# Nanobody replacements against ribosomal protein uS17

The site on small ribosomal subunit protein uS17, from the Patescibacteria group, posed a mixed chemical problem. Its strands displayed greasy side chains among acidic and basic ones, so a binder had to cover hydrophobic surface while accommodating the charges beside it. Structures and outcomes alike were computed, and none came from an assay.

Target sequence: MTTTNSSKRTDVRRSLIGTVTSNAMAKTIVVRVERMVQHPKYGKTYMVSKKYKAHDAEGKARLGDVVEIQETRPLSADKRWRYIKTITENK

Starting nanobody: QVQLQESGGGLVQAGGSLRLSCAASGSISSLAYMGWYRQAPGKQREFVAISILEKLYYAGSVKGRFTISRDNAKNTVYLQMNSLEPEDTAVYYCNVYDQGLKYWGQGTQVTVSA

In silico complex, binder last:
Amino acid sequence: MTTTNSSKRTDVRRSLIGTVTSNAMAKTIVVRVERMVQHPKYGKTYMVSKKYKAHDAEGKARLGDVVEIQETRPLSADKRWRYIKTITENK
Amino acid sequence: QVQLQESGGGLVQAGGSLRLSCAASGSISSLAYMGWYRQAPGKQREFVAISILEKLYYAGSVKGRFTISRDNAKNTVYLQMNSLEPEDTAVYYCNVYDQGLKYWGQGTQVTVSA
Repeated sequence: MTTTNSSKRTDVRRSLIGTVTSNAMAKTIVVRVERMVQHPKYGKTYMVSKKYKAHDAEGKARLGDVVEIQETRPLSADKRWRYIKTITENK
Repeated sequence: QVQLQESGGGLVQAGGSLRLSCAASGSISSLAYMGWYRQAPGKQREFVAISILEKLYYAGSVKGRFTISRDNAKNTVYLQMNSLEPEDTAVYYCNVYDQGLKYWGQGTQVTVSA
């Protein structure tokens, strides 16, 4: 490569999409992220879910919304994510 | 990494249909979340549809008219757009979330004339 710079990447904070399962705490939402995981040995897929606490400074997320959250510096022991936007509102 | 290539855009009259495709090159899991956003001139990019595992979600303005679908063997997501109206005119972007990483395509223009 002439001017190479092979990893100027912007990398970056990870983004997850999930459903808000709690917004009862001030400026904090709990987001359930579901994904299918393939068993490495047997090849079978199965659903797993995990809850993430995310900071929602403006209180925009509502219970049941599908939201994007993004990794951030730890805001507390359990809060390493922040709300970015609502993708769809609760049906 | 993953590169996304949209196709299928074009000019169509109101009431018509188009089918957009987004082919992903590189390694993408069958478990990725794949979707579509659009941006009309002078407006912010807005959500259109997304496939999250087995669940499909649509913006209210396109529900009933657009259908998202996916062919994992071809690493391709589709957006079937029916009953198109002039307000659907926009650049349509493919969007993928795979293993915490977010990817965007370059966009394909859809223009709906009255």

Numbering runs sequentially along each chain, without an antibody scheme. A script chose the replacements, and each round was built on and compared with the running best.

## Round 1: K55R/Y57H

In the binder's CDR2, Lys55 formed a salt bridge with target Glu34, and Tyr57 lay against target Val66 and Thr88. The pair was predicted to be neutral and was not kept. Arg55 preserved the bridge, while the smaller His57 reached only Thr88, apparently at little cost.

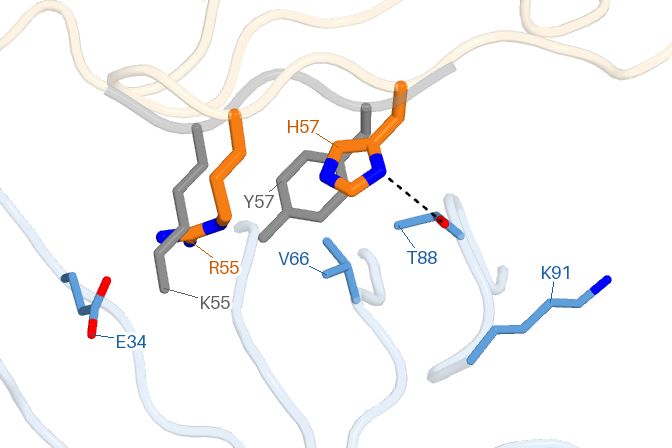
Y57H and K55R near target Glu34, Val66 and Thr88, with old side chains gray, new ones orange and target residues blue. Dashes in these pictures mark polar contacts in a single prediction; the text goes by what most predictions agree on, which may be fewer bonds.

## Round 2: Y33W/I52V

Tyr33 in CDR1 rested on target Ile17 and hydrogen-bonded to the Glu34 backbone; Ile52 in CDR2 grazed target Ile17 and Val66. These replacements were predicted to be deleterious. The variant could not be placed reliably, leaving open whether the bulkier indole or the shorter valine mattered.

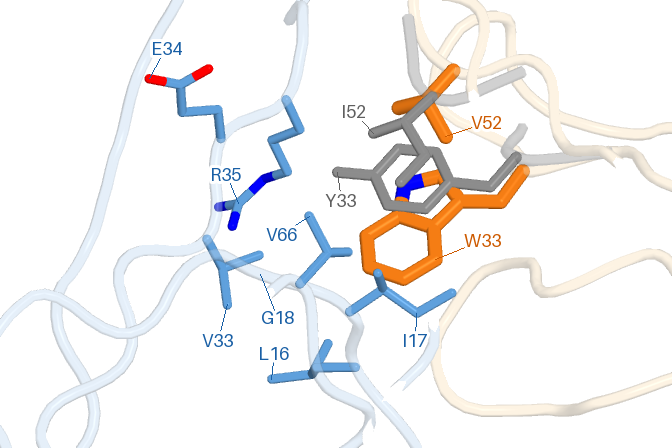
Y33W and I52V laid onto the earlier pose, near target Ile17, Glu34 and Val66.

## Round 3: I50D/K55D/Y57H

Ile50 in CDR2 brushed target Ile17 and Ile87, Lys55 paired with target Glu34, and Tyr57 covered target Val66 and Thr88. The set was predicted to be strongly deleterious, and no trustworthy binding mode emerged. Since His57 had been tolerated, the aspartates were likelier causes: one put charge beside hydrophobic residues, and the other would face a fellow acid.

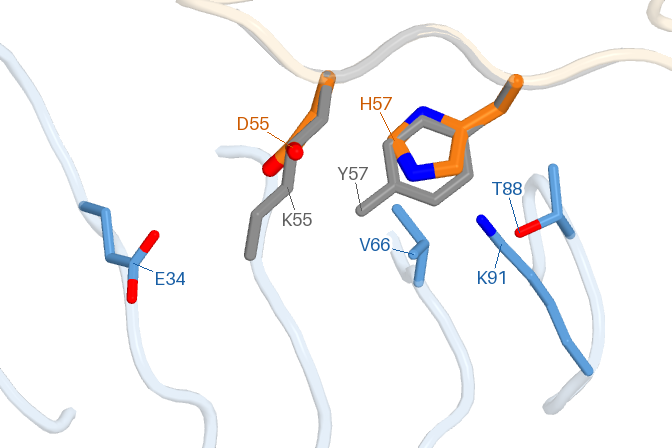
Y57H and K55D laid onto the earlier pose, near target Glu34, Val66 and Thr88.

## Round 4: Y33F/Y97F

Tyr33 met target Ile17 and the Glu34 backbone. Tyr97 in CDR3 lay across target Ser15, Ile17 and Glu68, hydrogen-bonding to the last. Removing both hydroxyls was predicted to be deleterious. The arrangement became uncertain, perhaps because two polar anchors went at once.

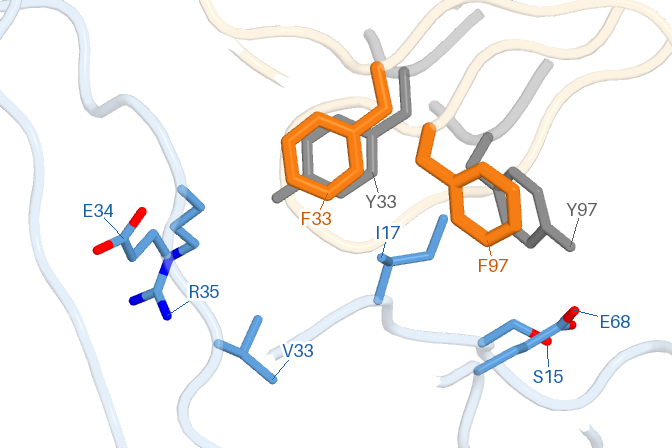
Y97F and Y33F near target Ser15, Ile17, Glu34 and Glu68.

## Round 5: L53F/Y97F

Leu53 in CDR2 contacted target Glu34, Arg35, Met36 and Met47, and Tyr97 supplied its bond to target Glu68. This combination was predicted to be neutral and was set aside. Phe53 reached target Met36, Thr45, Tyr46 and Met47, while Phe97 kept Ser15 and Ile17 but lost Glu68. Binder Tyr33 gained a bond to the target Ile17 backbone, and binder Leu31 left Met36, so gains and losses may have cancelled.

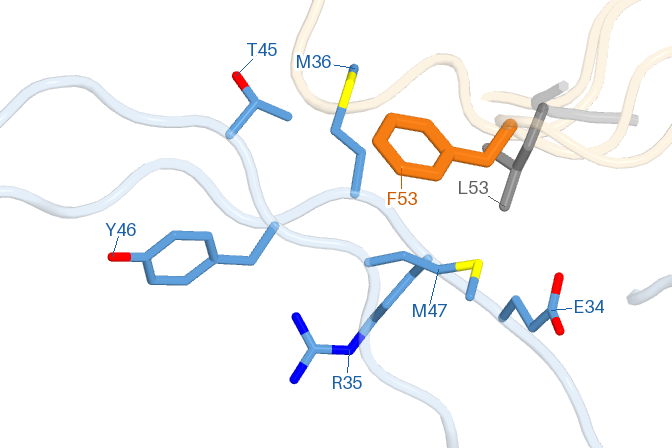
L53F near target Met36, Thr45, Tyr46 and Met47.

## Round 6: L56M/K102R

Leu56 in CDR2 had no persistent target contact, whereas Lys102 in CDR3 made a salt bridge with target Glu68. The outcome was predicted to be deleterious, with no dependable structure. Arginine retained the charge, but its broader tip may have fitted poorly; an effect of Met56 could not be excluded.

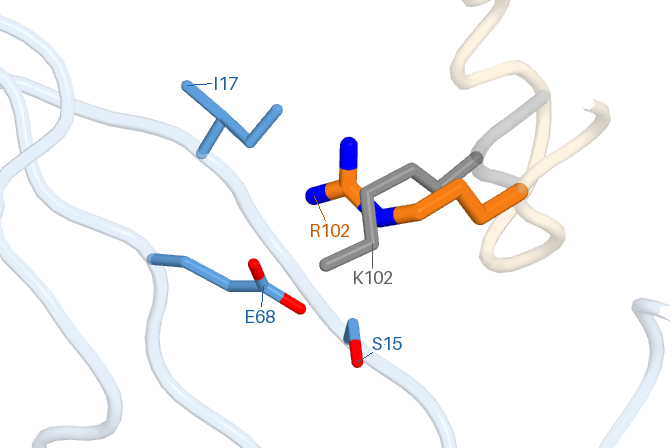
K102R near target Ser15, Ile17 and Glu68.

## Round 7: Y97R/K102R

Tyr97 and Lys102 both engaged target Glu68, with the ring also covering Ser15 and Ile17. Two arginines here were predicted to be deleterious. Their placement was unresolved, but extra positive charge plausibly could not replace aromatic packing.

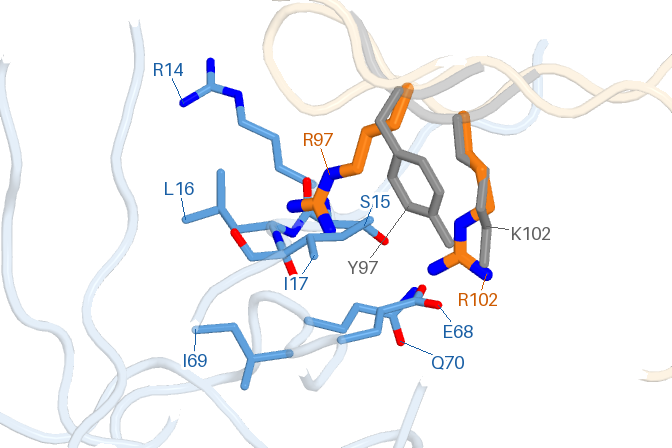
Y97R and K102R laid onto the earlier pose, near target Ser15, Ile17 and Glu68.

## Round 8: L31W/L53A

Leu31 in CDR1 touched target Met36, as did Leu53, which also met Glu34, Arg35 and Met47. The exchange was predicted to be neutral, leaving the running best unchanged. Trp31 spread over target Met36, Val37, Gln38 and Thr45, Ala53 made only faint contact, and binder Lys55 lost its salt bridge. The added surface may have offset those losses.

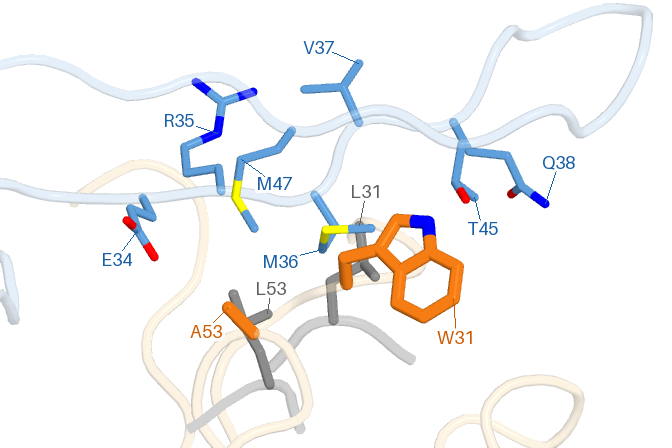
L31W and L53A near target Met36, Val37, Gln38, Thr45 and Met47.

## Round 9: Y57G/Y97F

Tyr57 leaned on target Val66 and Thr88, and Tyr97 on target Ser15, Ile17 and Glu68. Trimming both was predicted to be deleterious and left the orientation in doubt. Glycine offered no side chain for packing, which may have compounded the loss of the Tyr97 hydroxyl.

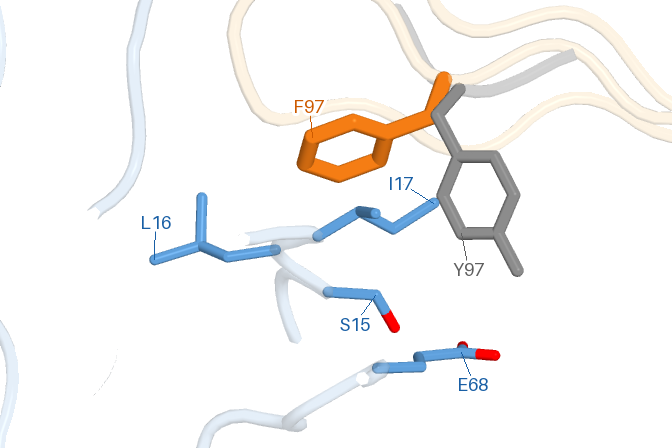
Y97F near target Ser15, Leu16, Ile17 and Glu68.

## Round 10: Y33G/G100D/K102A

Tyr33 sat on target Ile17, Gly100 in CDR3 made a backbone-to-backbone hydrogen bond with target Ser15, and Lys102 paired with target Glu68. Together the replacements were predicted to be deleterious. No convincing complex formed, and with three contact points altered, none could be singled out.

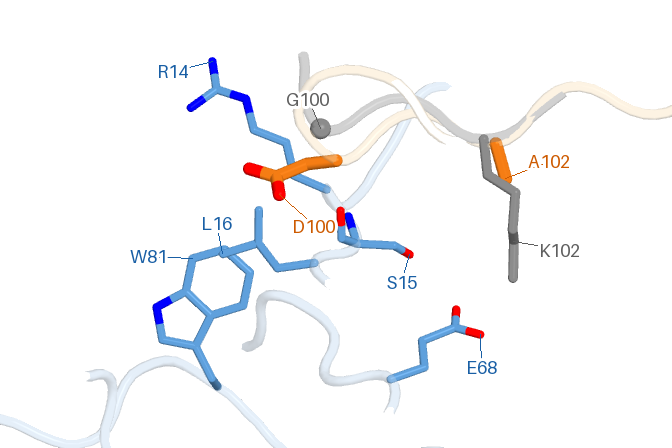
G100D and K102A laid onto the earlier pose, near target Arg14, Ser15 and Glu68.

## Round 11: L56S/K102Q

Leu56 lacked a regular partner, and Lys102 balanced the charge of target Glu68. This pair was predicted to be deleterious, with no reliable fit. Neutral glutamine could not form a salt bridge, a likely cost, although Ser56 might have contributed.

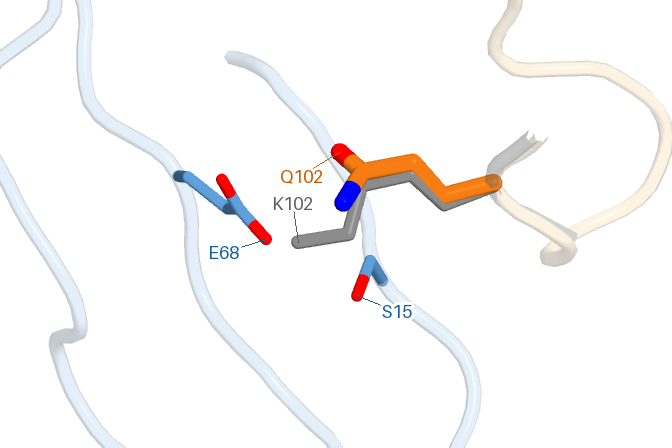
K102Q laid onto the earlier pose, near target Ser15 and Glu68.

## Round 12: L53Y/Y57N/G100D

Leu53 lay by target Met36 and Met47, Tyr57 by target Val66 and Thr88, and Gly100 bonded to target Ser15. The trio was predicted to be deleterious, and its position was unclear. Asn57 offered less packing surface, and Asp100 may have strained a turn suited to glycine.

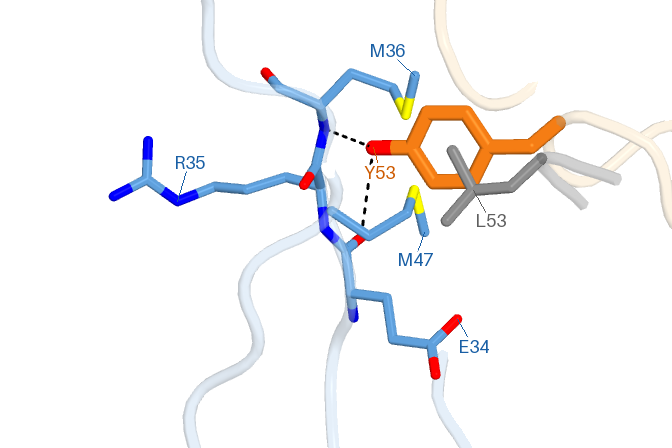
L53Y near target Glu34, Arg35, Met36 and Met47.

## Round 13: S30N/Y33N

Ser30 in CDR1 had no lasting contact, while Tyr33 engaged target Ile17 and the Glu34 backbone. The two asparagines were predicted to be beneficial and entered the running best. Asn30 packed against target Met36 and bonded to its backbone; Asn33 kept Ile17 without the Glu34 bond. Binder Ala32 gained target Arg35 and binder Ile52 gained Val66, though binder Leu31 left Met36. A compact side chain at 33 that still reached Ile17 may have let the loops settle closer, but neither replacement was tested alone.

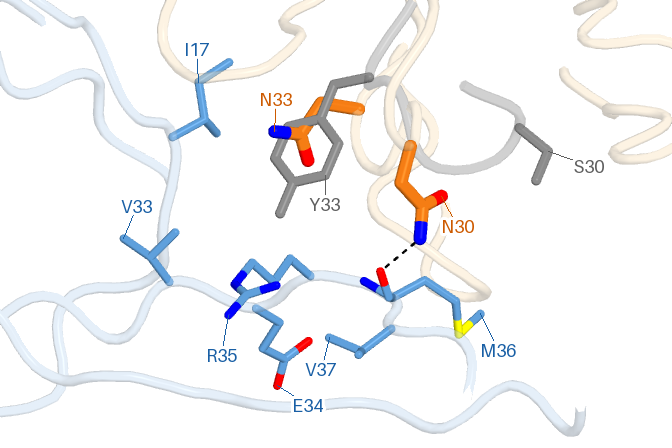
Y33N and S30N near target Ile17, Glu34, Arg35 and Met36.

## Round 14: L53G/E54L/Y57R

Within CDR2, Leu53 contacted target Glu34 through Met36 plus Met47, Glu54 had no stable partner, and Tyr57 covered target Val66 and Thr88. The set was predicted to be beneficial and was carried forward.

The binder shifted. Gly53 only skimmed the target, Leu54 took up Met47, and Arg57 kept Val66 and Thr88 while bonding to the target Gly64 backbone. Binder Ile52 gained target Gly18, and binder Lys55 no longer sat close to the like charge of target Arg32, although the Asn30 backbone contact was lost. Arginine probably suited this spot because its stem could pack while its tip donated a hydrogen bond, but the credit was shared.

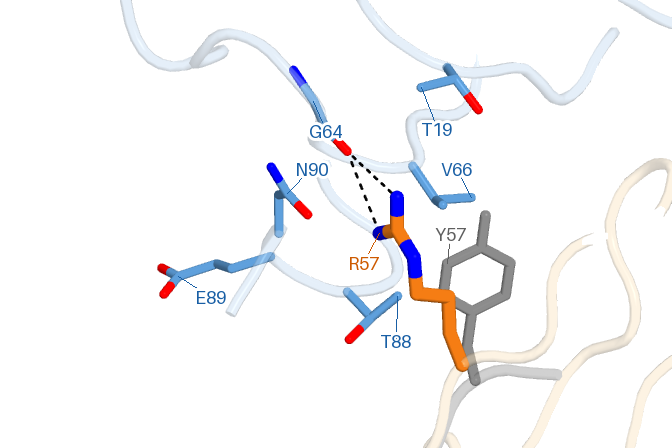
Y57R near target Gly64, Val66 and Thr88.

## Round 15: G53H/L54V

Gly53 lightly met target Glu34 and Met47, and Leu54 rested on Met47. Changing both was predicted to be strongly deleterious. His53 bonded to the Glu34 backbone and touched Arg35 and Met47, but Val54 lost contact and the binder moved. Its Ala32, Asn33 and Ile52 came away from target Arg35, Ile17 and Gly18, respectively, suggesting that a local gain had cost the wider fit.

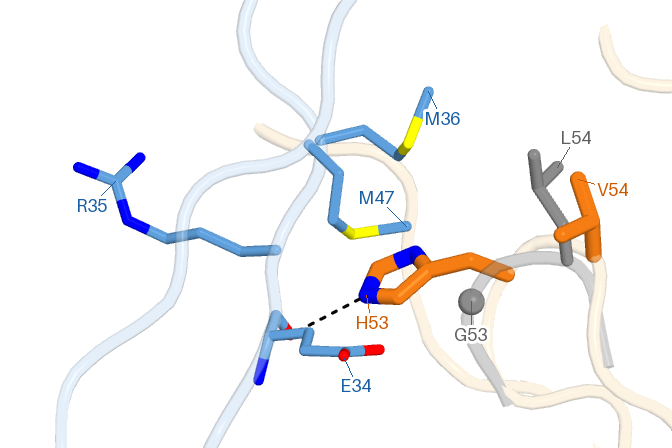
G53H and L54V near target Glu34, Arg35 and Met47, with the old binder laid onto the new pose.

## Round 16: N30T/R57Y

Asn30 now lay against target Arg35, and Arg57 engaged target Gly64, Val66 and Thr88. These replacements were predicted to be deleterious. Thr30 met target Met36 instead, and Tyr57 retained the packing without the Gly64 bond, while binder Ile52 lost target Gly18. This supported a role for that bond without isolating it.

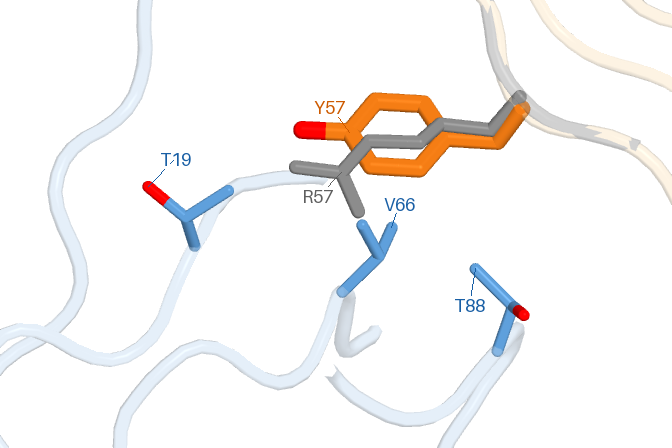
R57Y near target Thr19, Val66 and Thr88, with the old binder laid onto the new pose.

## Round 17: L56P/L101V

Leu56 made no consistent target contact, and Leu101 in CDR3 just reached target Ser15. The pair was predicted to be beneficial and was retained. Neither position gained contacts, but the backbone of binder Gly53 now hydrogen-bonded to target Glu34. Proline may have stiffened CDR2 favorably; the contacts alone did not establish the cause.

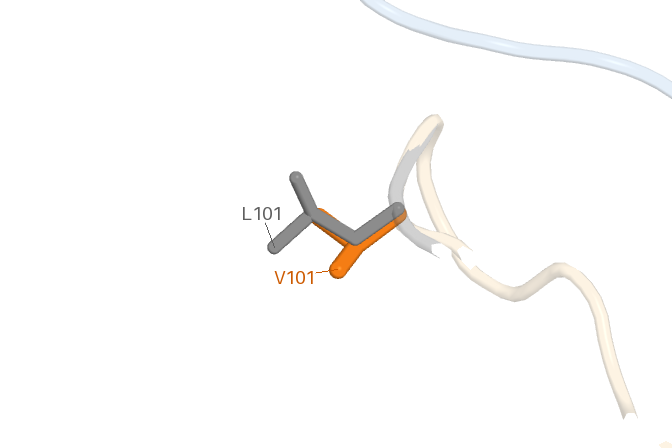
L101V, with no target residue close enough to be drawn.

## The final design

The overall best carried S30N/Y33N/L53G/E54L/L56P/Y57R/L101V. It was predicted to be far better than the start, with moderate confidence in the modelled interface.

Final nanobody: QVQLQESGGGLVQAGGSLRLSCAASGSISNLANMGWYRQAPGKQREFVAISIGLKPRYAGSVKGRFTISRDNAKNTVYLQMNSLEPEDTAVYYCNVYDQGVKYWGQGTQVTVSA

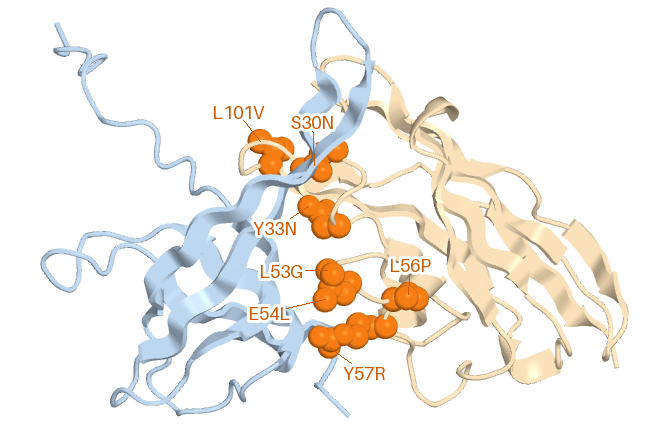
The whole final complex, with the target pale blue, the binder pale orange and side chains differing from the start as orange spheres.

## What this target wants

The predictions favored keeping CDR3's Tyr97 over target Ser15 to Ile17, Gly100 for its backbone bond to Ser15, and Lys102 opposite Glu68. The Tyr97 hydroxyl was dispensable in only one combination, and every variant replacing Gly100 or Lys102 fared worse.

Elsewhere they favored compact CDR1 side chains, with Asn30 and Ala32 on target Arg35 and Asn33 on Ile17. In CDR2 they favored hydrophobic Ile52 on target Gly18 and Val66, Gly53 presenting its backbone to Glu34, and a long hydrogen-bond donor, Arg57, reaching Gly64. Framework Tyr37 and Phe47 covered target Ile87, and framework Asn72 met Met36.

They disfavored acids at binder positions 50, 55 and 100, glycine at 33 or 57, and bulk at 53 with a shorter residue at 54 once CDR2 had shifted. Because replacements always came in groups, these preferences remain inferences about combinations.